Biochemist: A phenylalanine sits among prolines and methionines in the loops of our target, a bacterial translation elongation factor EFTu/EF1A C-terminal domain-containing protein.

The target sequence is: MERGQVVIKPGTTTPHTEFEGQVYILSKDEGGRHTPFFNNYRPQFYFRTTDVTGVVTLPEGTEMVMPGDNTNITVKLIQPVAMDDGLRFAIREGGRTVGAGRVVKIIK

The starting minibinder is: DRYERKVRLALRYLKDLKRYAEEQGREDLAREVQEVYDFIDDKFRRGESAEYIVRLLRLMAPLIDESFGTGAFSEIVNN

The two are predicted to dock like this:
């Protein structure tokens, strides 16, 4: 009798609180921010249908991010969100979209 | 010193700009100005170089002046 084949489960999206994202920050003319943001910026991250507050850390040597810039950020969410690499999100302030990005690295 | 004075003047003016934005009902702009104030105030209180802080203020000055339709912030940090 042959042994049974190993069944490989499909990838499973699991909850995470910390990730690196590649983001675009809307310019003022695109309806975004008027000023730069800095370390400890605390916007909402809109995943699917839910806003979750997260704390932003900028890359080493970066003091500020200007409206209209692309940058990588590290985000620590206040609540876990189910995510995989490539999950897209909006960055929001009080329901207004100020940026967009995607998860490029899950940290934990 | 002249850089320290510029930082103190810039911080006072940022408070005035926040109040002005609130009076005009521009709550998002008021919040953003508060974020700038906090960033600069924290660096200043930590004892970072006033000259370095003025350089950071100069980088953002055109955005601030454009948002309020003035040249006054740039004048403080450049002159």
């Amino acid at each position: 009798m042959e042994r049974g084949q190993v069944v490989i489960k499909p990838g499973t999206t699991t909850p995470h609180t910390e990730f690196e994202g590649q983001v675009y920050i809307l310019s003022k003319d695109e309806g975004g921010r008027h000023t730069p943001f800095f370390n400890n910026y605390r916007p909402q991250f809109y995943f699917r249908t839910t806003d979750v507050t997260g704390v932003v850390t900028l890359p080493e040597g970066t003091e500020m991010v200007m409206p209209g810039d692309n940058t990588n950020i590290t985000v620590k969410l206040i609540q876990p969100v189910a995510m995989d690499d490539g999950l897209r999100f909006a960055i929001r302030e009080g329901g207004r979209t100020v940026g967009a990005g995607r998860v490029v690295k899950i940290i934990k | 010193d002249r850089y320290e004075r510029k930082v103190r003047l810039a911080l006072r003016y940022l408070k005035d700009l926040k109040r002005y934005a609130e009076e005009q009902g521009r709550e998002d702009l008021a919040r953003e100005v508060q974020e700038v104030y906090d960033f600069i105030d924290d660096k200043f209180r930590r004892g970072e170089s006033a000259e370095y802080i003025v350089r950071l203020l100069r980088l953002m000055a055109p955005l601030i002046d454009e948002s309020f339709g003035t040249g006054a912030f740039s004048e403080i940090v450049n002159n």

How do they meet?

Structural biologist: Every structure and outcome here is a computed prediction, untested by experiment. The binder's second and third helices lie against that phenylalanine, Phe38, and the target's His34, Pro36 and Met64. Salt bridges reach target residues including Arg33, Glu63 and Arg96.

Biochemist: Each round edits the best design so far. The first is L63Y, in helix 3, where the leucine rests on target Pro36. What happens?

Structural biologist: It is predicted to improve binding, and is kept. The tyrosine lies against target Met66 and Pro67, so its ring probably covers nonpolar surface beyond leucine's reach.

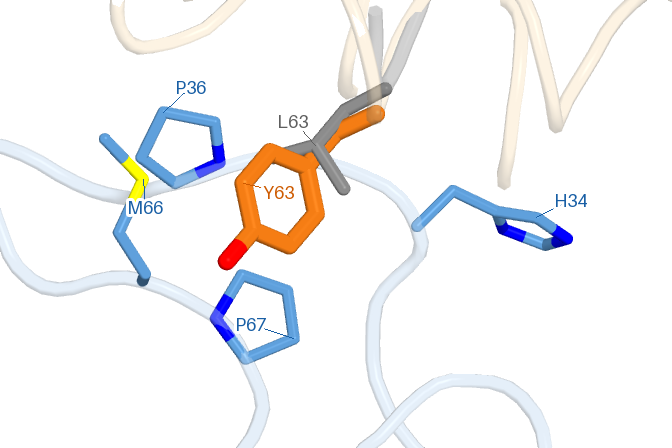
L63Y is shown with the old side chain in gray, the new one in orange, and target His34, Pro36, Met66 and Pro67 in blue. Here and below, any dashes link polar atoms that lie close in one sampled model; the text counts only contacts that most of the models share.

Biochemist: What about L59M, a turn earlier, where the leucine only grazes target Met66?

Structural biologist: Predicted binding is about the same, so leucine stays. Methionine makes fuller contact with target Met66, apparently too little to matter alone.

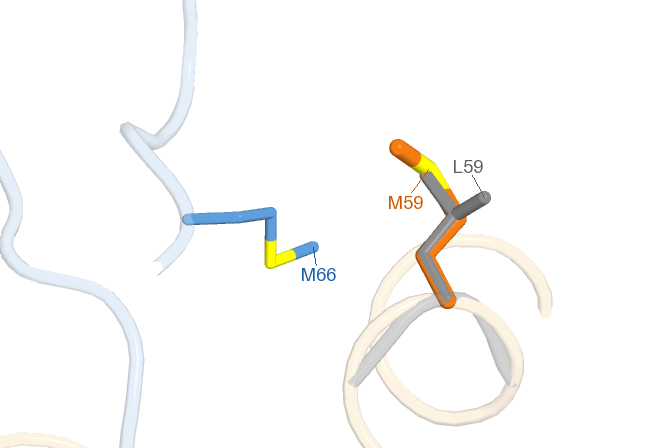
L59M is shown beside target Met66.

Biochemist: S49D changes a loop serine with no steady target contact. Does the charge matter?

Structural biologist: The edit is predicted to leave binding essentially unchanged, and is dropped. The aspartate finds no partner on the target either.

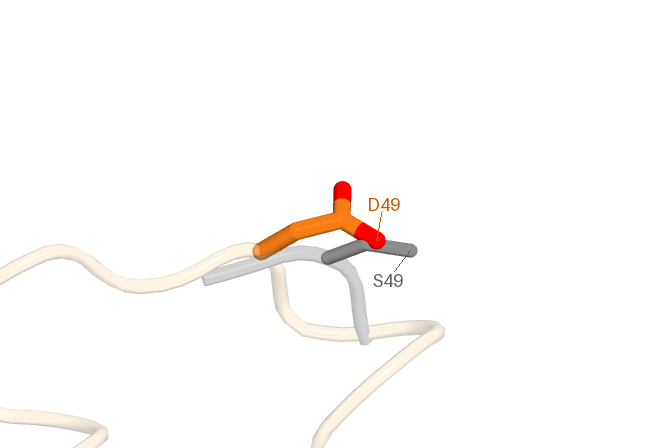
S49D is shown with no target residue close enough to draw.

Biochemist: And R26Q, at a loop arginine that brushes target His34?

Structural biologist: Binding is predicted to hold steady, and arginine remains. Glutamine loses that glancing contact, which presumably contributes little.

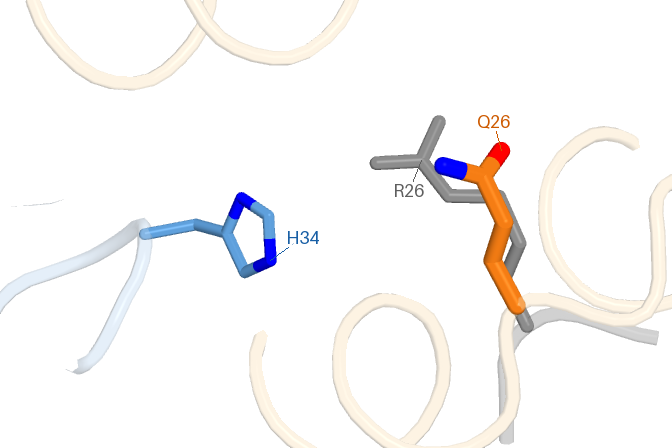
R26Q is shown near target His34.

Biochemist: Y63W replaces the tyrosine lying on target Met66 and Pro67. How does a larger ring fare?

Structural biologist: Tryptophan is predicted to impair binding, so tyrosine stays. It touches the same target residues, and the contacts don't explain the loss. Its bulk may fit this surface less comfortably.

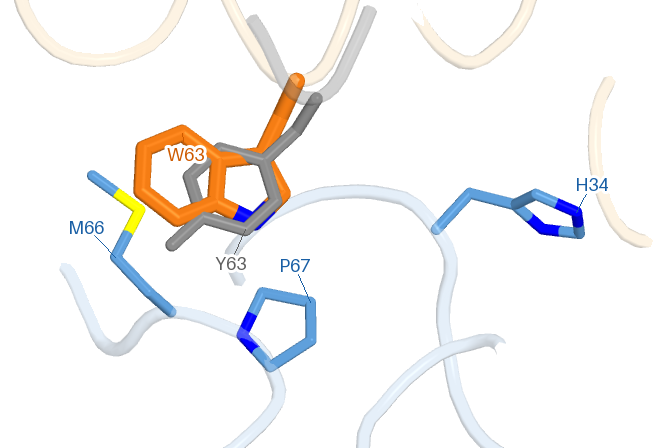
Y63W is shown with target His34, Met66 and Pro67.

Biochemist: R19K is in helix 1, where the arginine has no lasting contact with the target. Any effect?

Structural biologist: No real change in binding is predicted, and the edit is set aside. Lysine keeps the charge and likewise stays off the interface.

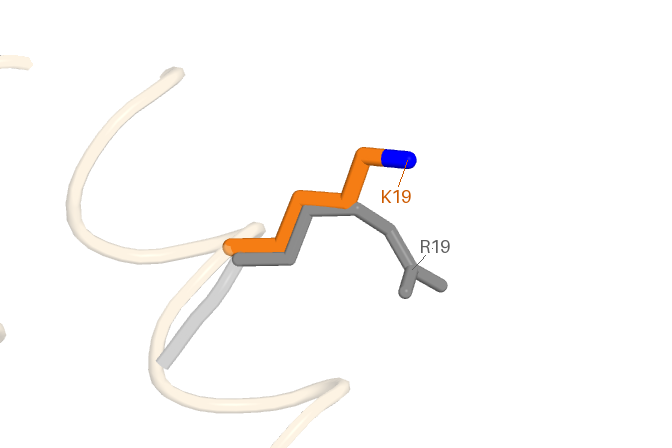
R19K is shown with no target residue in drawing range.

Biochemist: What about V36R, in helix 2, where the valine sits against target Phe38?

Structural biologist: That is predicted to diminish binding sharply, so valine is retained. The variant cannot be placed reliably on the target. A long, charged side chain probably cannot fit where a small nonpolar one meets the ring, and burying its charge would be costly.

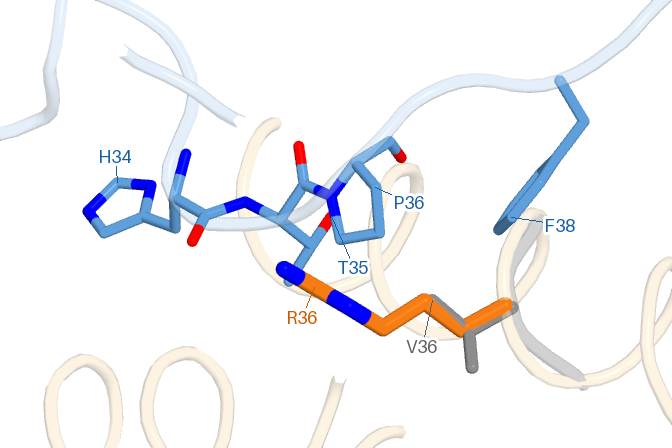
V36R is laid onto the earlier design's pose, with target His34, Thr35, Pro36 and Phe38.

Biochemist: This round combines L29H, F39Y, L59M and S67Q. Binder Leu29 and Ser67 touch target His34, binder Phe39 meets target Phe38, and binder Leu59 grazes target Met66. What follows?

Structural biologist: Together they are predicted to impair binding severely, and none is kept. The new side chains keep those partners, and binder Tyr39 even adds a hydrogen bond to target Glu63, so the contacts offer no clear explanation. Stripping water from the added polar groups may be costly, but no single edit can be blamed.

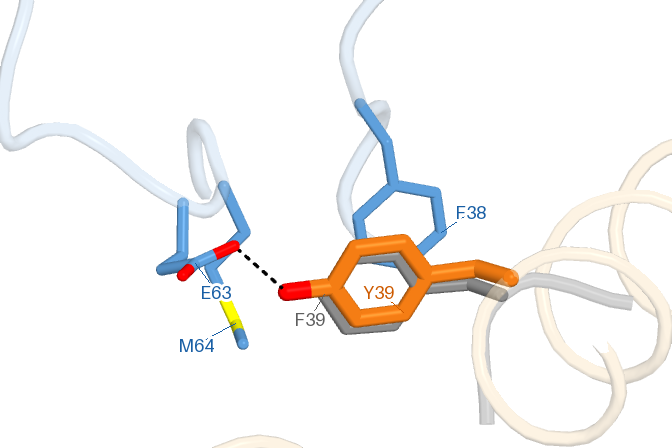
F39Y is shown with target Phe38, Glu63 and Met64.

Biochemist: M60I alters the helix 3 methionine that touches target Pro36, Phe38 and Met64. How does it do?

Structural biologist: It is predicted to boost binding, and joins L63Y in the best design so far. Isoleucine stays on target Phe38 and Met64, while binder Tyr63 now reaches target Pro36. Binder Phe39 also meets target Glu63, and binder Glu32 gains a hydrogen bond to target His34. The shorter, stiffer side chain may let its neighbors settle closer.

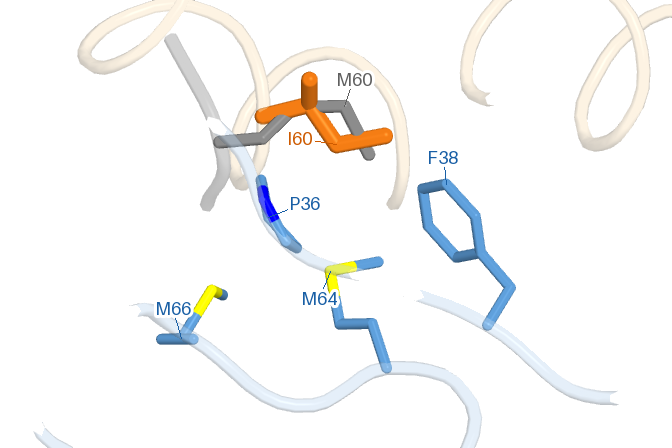
M60I is shown with target Pro36, Phe38, Met64 and Met66.

Biochemist: Now take E35D, F39V, L56V and Y63H. The glutamate forms a salt bridge with target Arg33. The phenylalanine and leucine touch target Glu63 and Met64, the former also Phe38, and the tyrosine covers target Thr35, Pro36, Met66 and Pro67.

Structural biologist: This set is predicted to diminish binding greatly, and is discarded. No trustworthy arrangement of the complex emerges. Every replacement is smaller, so the interface probably loses packing in several places, though the effects can't be separated.

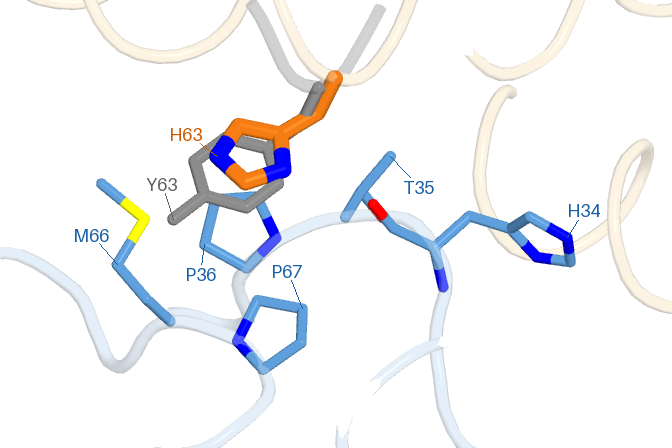
Y63H is shown with target His34, Thr35, Pro36, Met66 and Pro67.

Biochemist: What does S67A do, where the helix 3 serine lies against target His34?

Structural biologist: It is predicted to leave binding much as it is, so serine stays. Alanine touches the same histidine, suggesting the hydroxyl is dispensable.

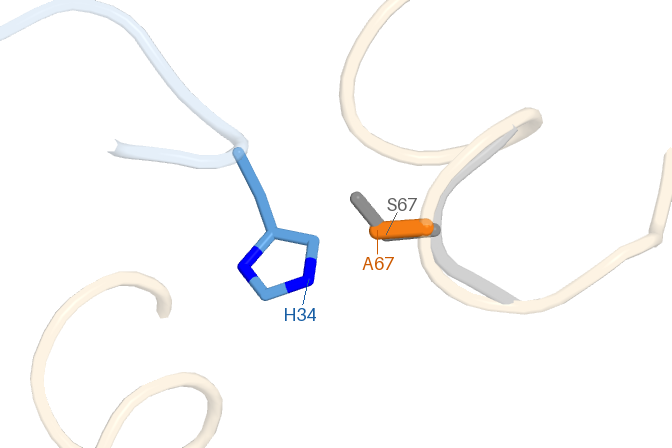
S67A is shown beside target His34.

Biochemist: Consider R31Y, E35D, F39H and I60V. The arginine pairs with target Glu93, and the glutamate with target Arg33. The phenylalanine and isoleucine share target Phe38 and Met64, with the phenylalanine also on target Glu63.

Structural biologist: The combination is predicted to impair binding heavily, and is rejected. Tyrosine loses the salt bridge, while aspartate keeps its own. Histidine stays on target Phe38 and hydrogen-bonds to Glu63 but leaves Met64, and valine touches target Pro36, Phe38 and Met64. The lost charge pair and thinner nonpolar cover could both contribute.

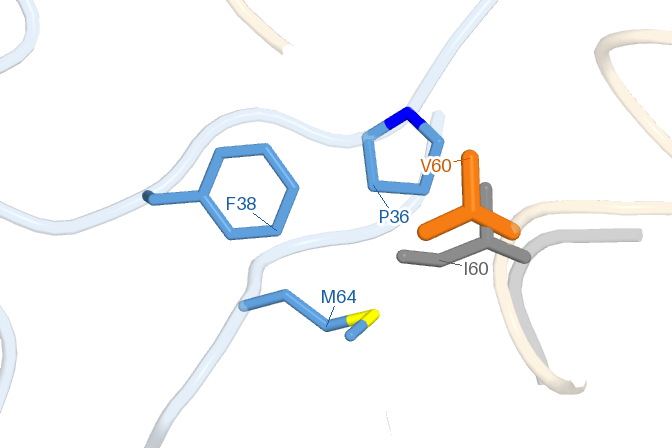
I60V is shown with target Pro36, Phe38 and Met64.

Biochemist: How about R12A, D16E, S49D and Y63L? Only the tyrosine has steady contacts, with target Thr35, Pro36, Met66 and Pro67.

Structural biologist: These are predicted to diminish binding by a wide margin, and are not carried forward. The binder shifts, and leucine holds only target Pro36, while the other new residues stay off the interface. Losing the ring is a plausible cause, given the first round, but the accompanying edits may matter too.

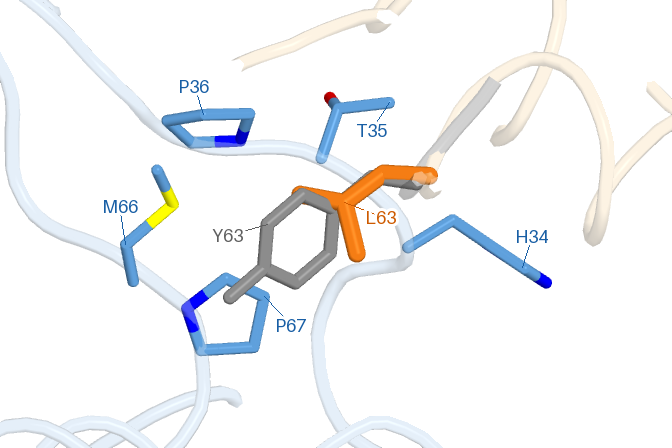
Y63L is shown with target His34, Thr35, Pro36, Met66 and Pro67.

Biochemist: E32W replaces a helix 2 glutamate that lies along target Arg33, His34 and Thr35, hydrogen-bonding to the backbone and side chains of the latter two. It also sits near the like charge of target Glu93. Which way does it go?

Structural biologist: The edit is predicted to impair binding, so glutamate remains. Tryptophan touches target Thr35 and Pro36 and hydrogen-bonds to both, but the bonds to His34 disappear, as do neighboring salt bridges to target Arg33 and Arg96. A carboxylate, able to accept hydrogen bonds from the backbone, seems better suited to this loop.

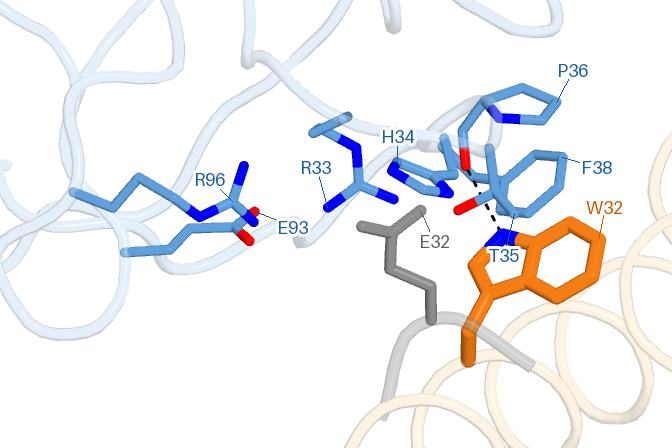
E32W is shown with target Arg33, His34, Thr35, Pro36, Phe38, Glu93 and Arg96.

Biochemist: This round has E27Y, L57A, L59M and S67A. Binder Glu27 and Leu57 have no steady target contact, Leu59 skims target Met64 and Met66, and the serine touches target His34. What is the result?

Structural biologist: The group is predicted to improve binding, and all four edits are kept. Methionine now rests against target Met64 and Met66, alanine keeps the His34 contact, and binder Tyr27 and Ala57 stay off the target. Packing among flexible methionines may help, but L59M and S67A each make little difference alone in earlier rounds, so the credit belongs to the combination.

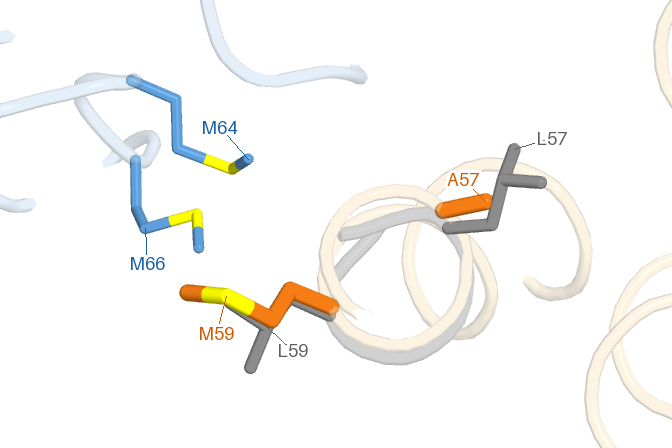
L59M and L57A are shown with target Met64 and Met66.

Biochemist: And F39R, where the helix 2 phenylalanine now touches target Phe38 and Met64?

Structural biologist: Arginine is predicted to diminish binding drastically, so phenylalanine stays. The new side chain still meets target Phe38 and forms a salt bridge with Glu63, but loses Met64. The charge pair apparently cannot replace an aromatic ring on this nonpolar patch.

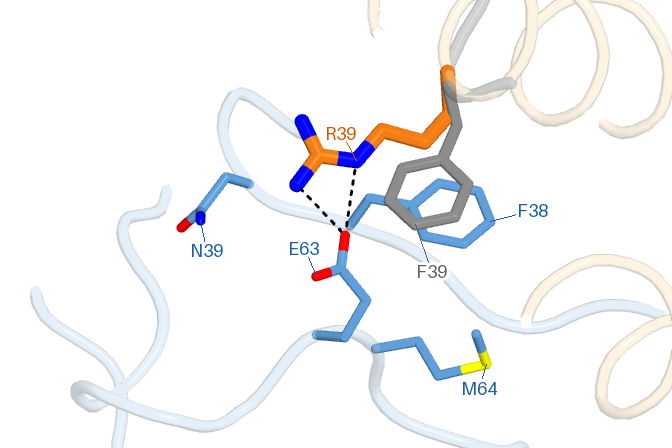
F39R is shown with target Phe38, Asn39, Glu63 and Met64.

Biochemist: E35W changes the helix 2 glutamate that pairs with target Arg33 and lies near target Glu93. How does that fare?

Structural biologist: It is predicted to impair binding, and is dropped. Tryptophan lies against target Asn40 and Tyr41 instead, which probably fails to repay the lost salt bridge.

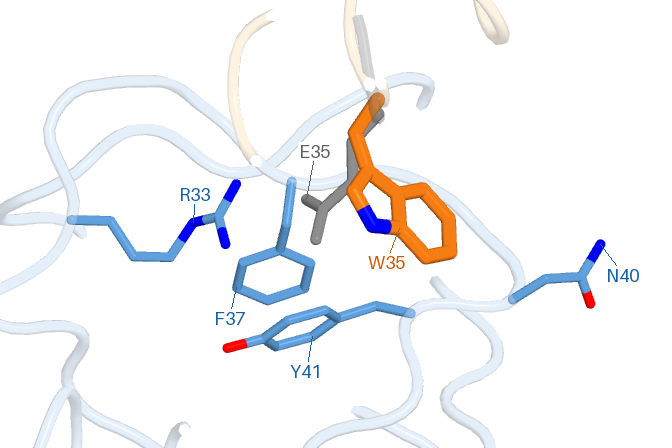
E35W is shown with target Arg33, Phe37, Asn40 and Tyr41.

Biochemist: Which design is best overall?

Structural biologist: The one carrying E27Y, L57A, L59M, M60I, L63Y and S67A. Together these are predicted to boost binding greatly over the start, and the interface is modelled with confidence.

Its sequence is: DRYERKVRLALRYLKDLKRYAEEQGRYDLAREVQEVYDFIDDKFRRGESAEYIVRLARMIAPYIDEAFGTGAFSEIVNN

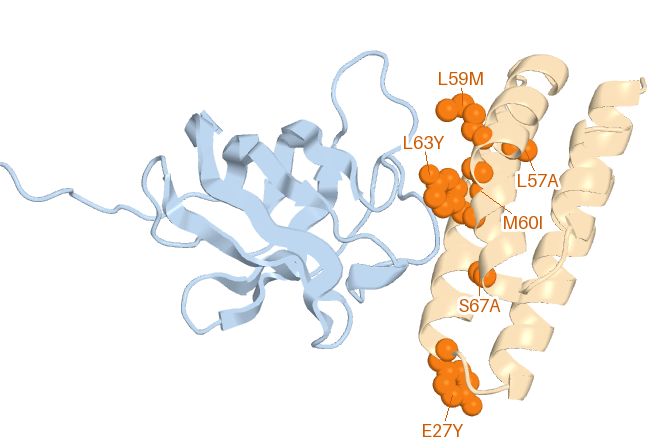
The final complex is shown with the target in pale blue, the binder in pale orange, and side chains that differ from the start as orange spheres.

Biochemist: So what does this target want from a binder?

Structural biologist: The predictions favor closely fitted nonpolar side chains over target Pro36, Phe38, Met64, Met66 and Pro67. On the binder, that means compact Val36, aromatic Phe39, isoleucine over methionine at position 60, and tyrosine over leucine or tryptophan at 63. Binder Leu56 and Met59 complete the patch, though their individual worth is less clear, and either serine or alanine suits position 67.

Around that center, they favor keeping binder Glu32 for hydrogen bonds to the target's His34 and Thr35 backbone, and binder Glu35 opposite target Arg33. Binder Asp28 pairs with target Arg96, and binder Lys43 and Tyr52 engage target Glu63, but no round tests them.

They disfavor arginine at binder positions 36 and 39, tryptophan in place of either glutamate, and shrinking several interface residues or making them more polar at once. A new hydrogen bond or salt bridge seems a poor trade when it costs packing on the target's nonpolar patch.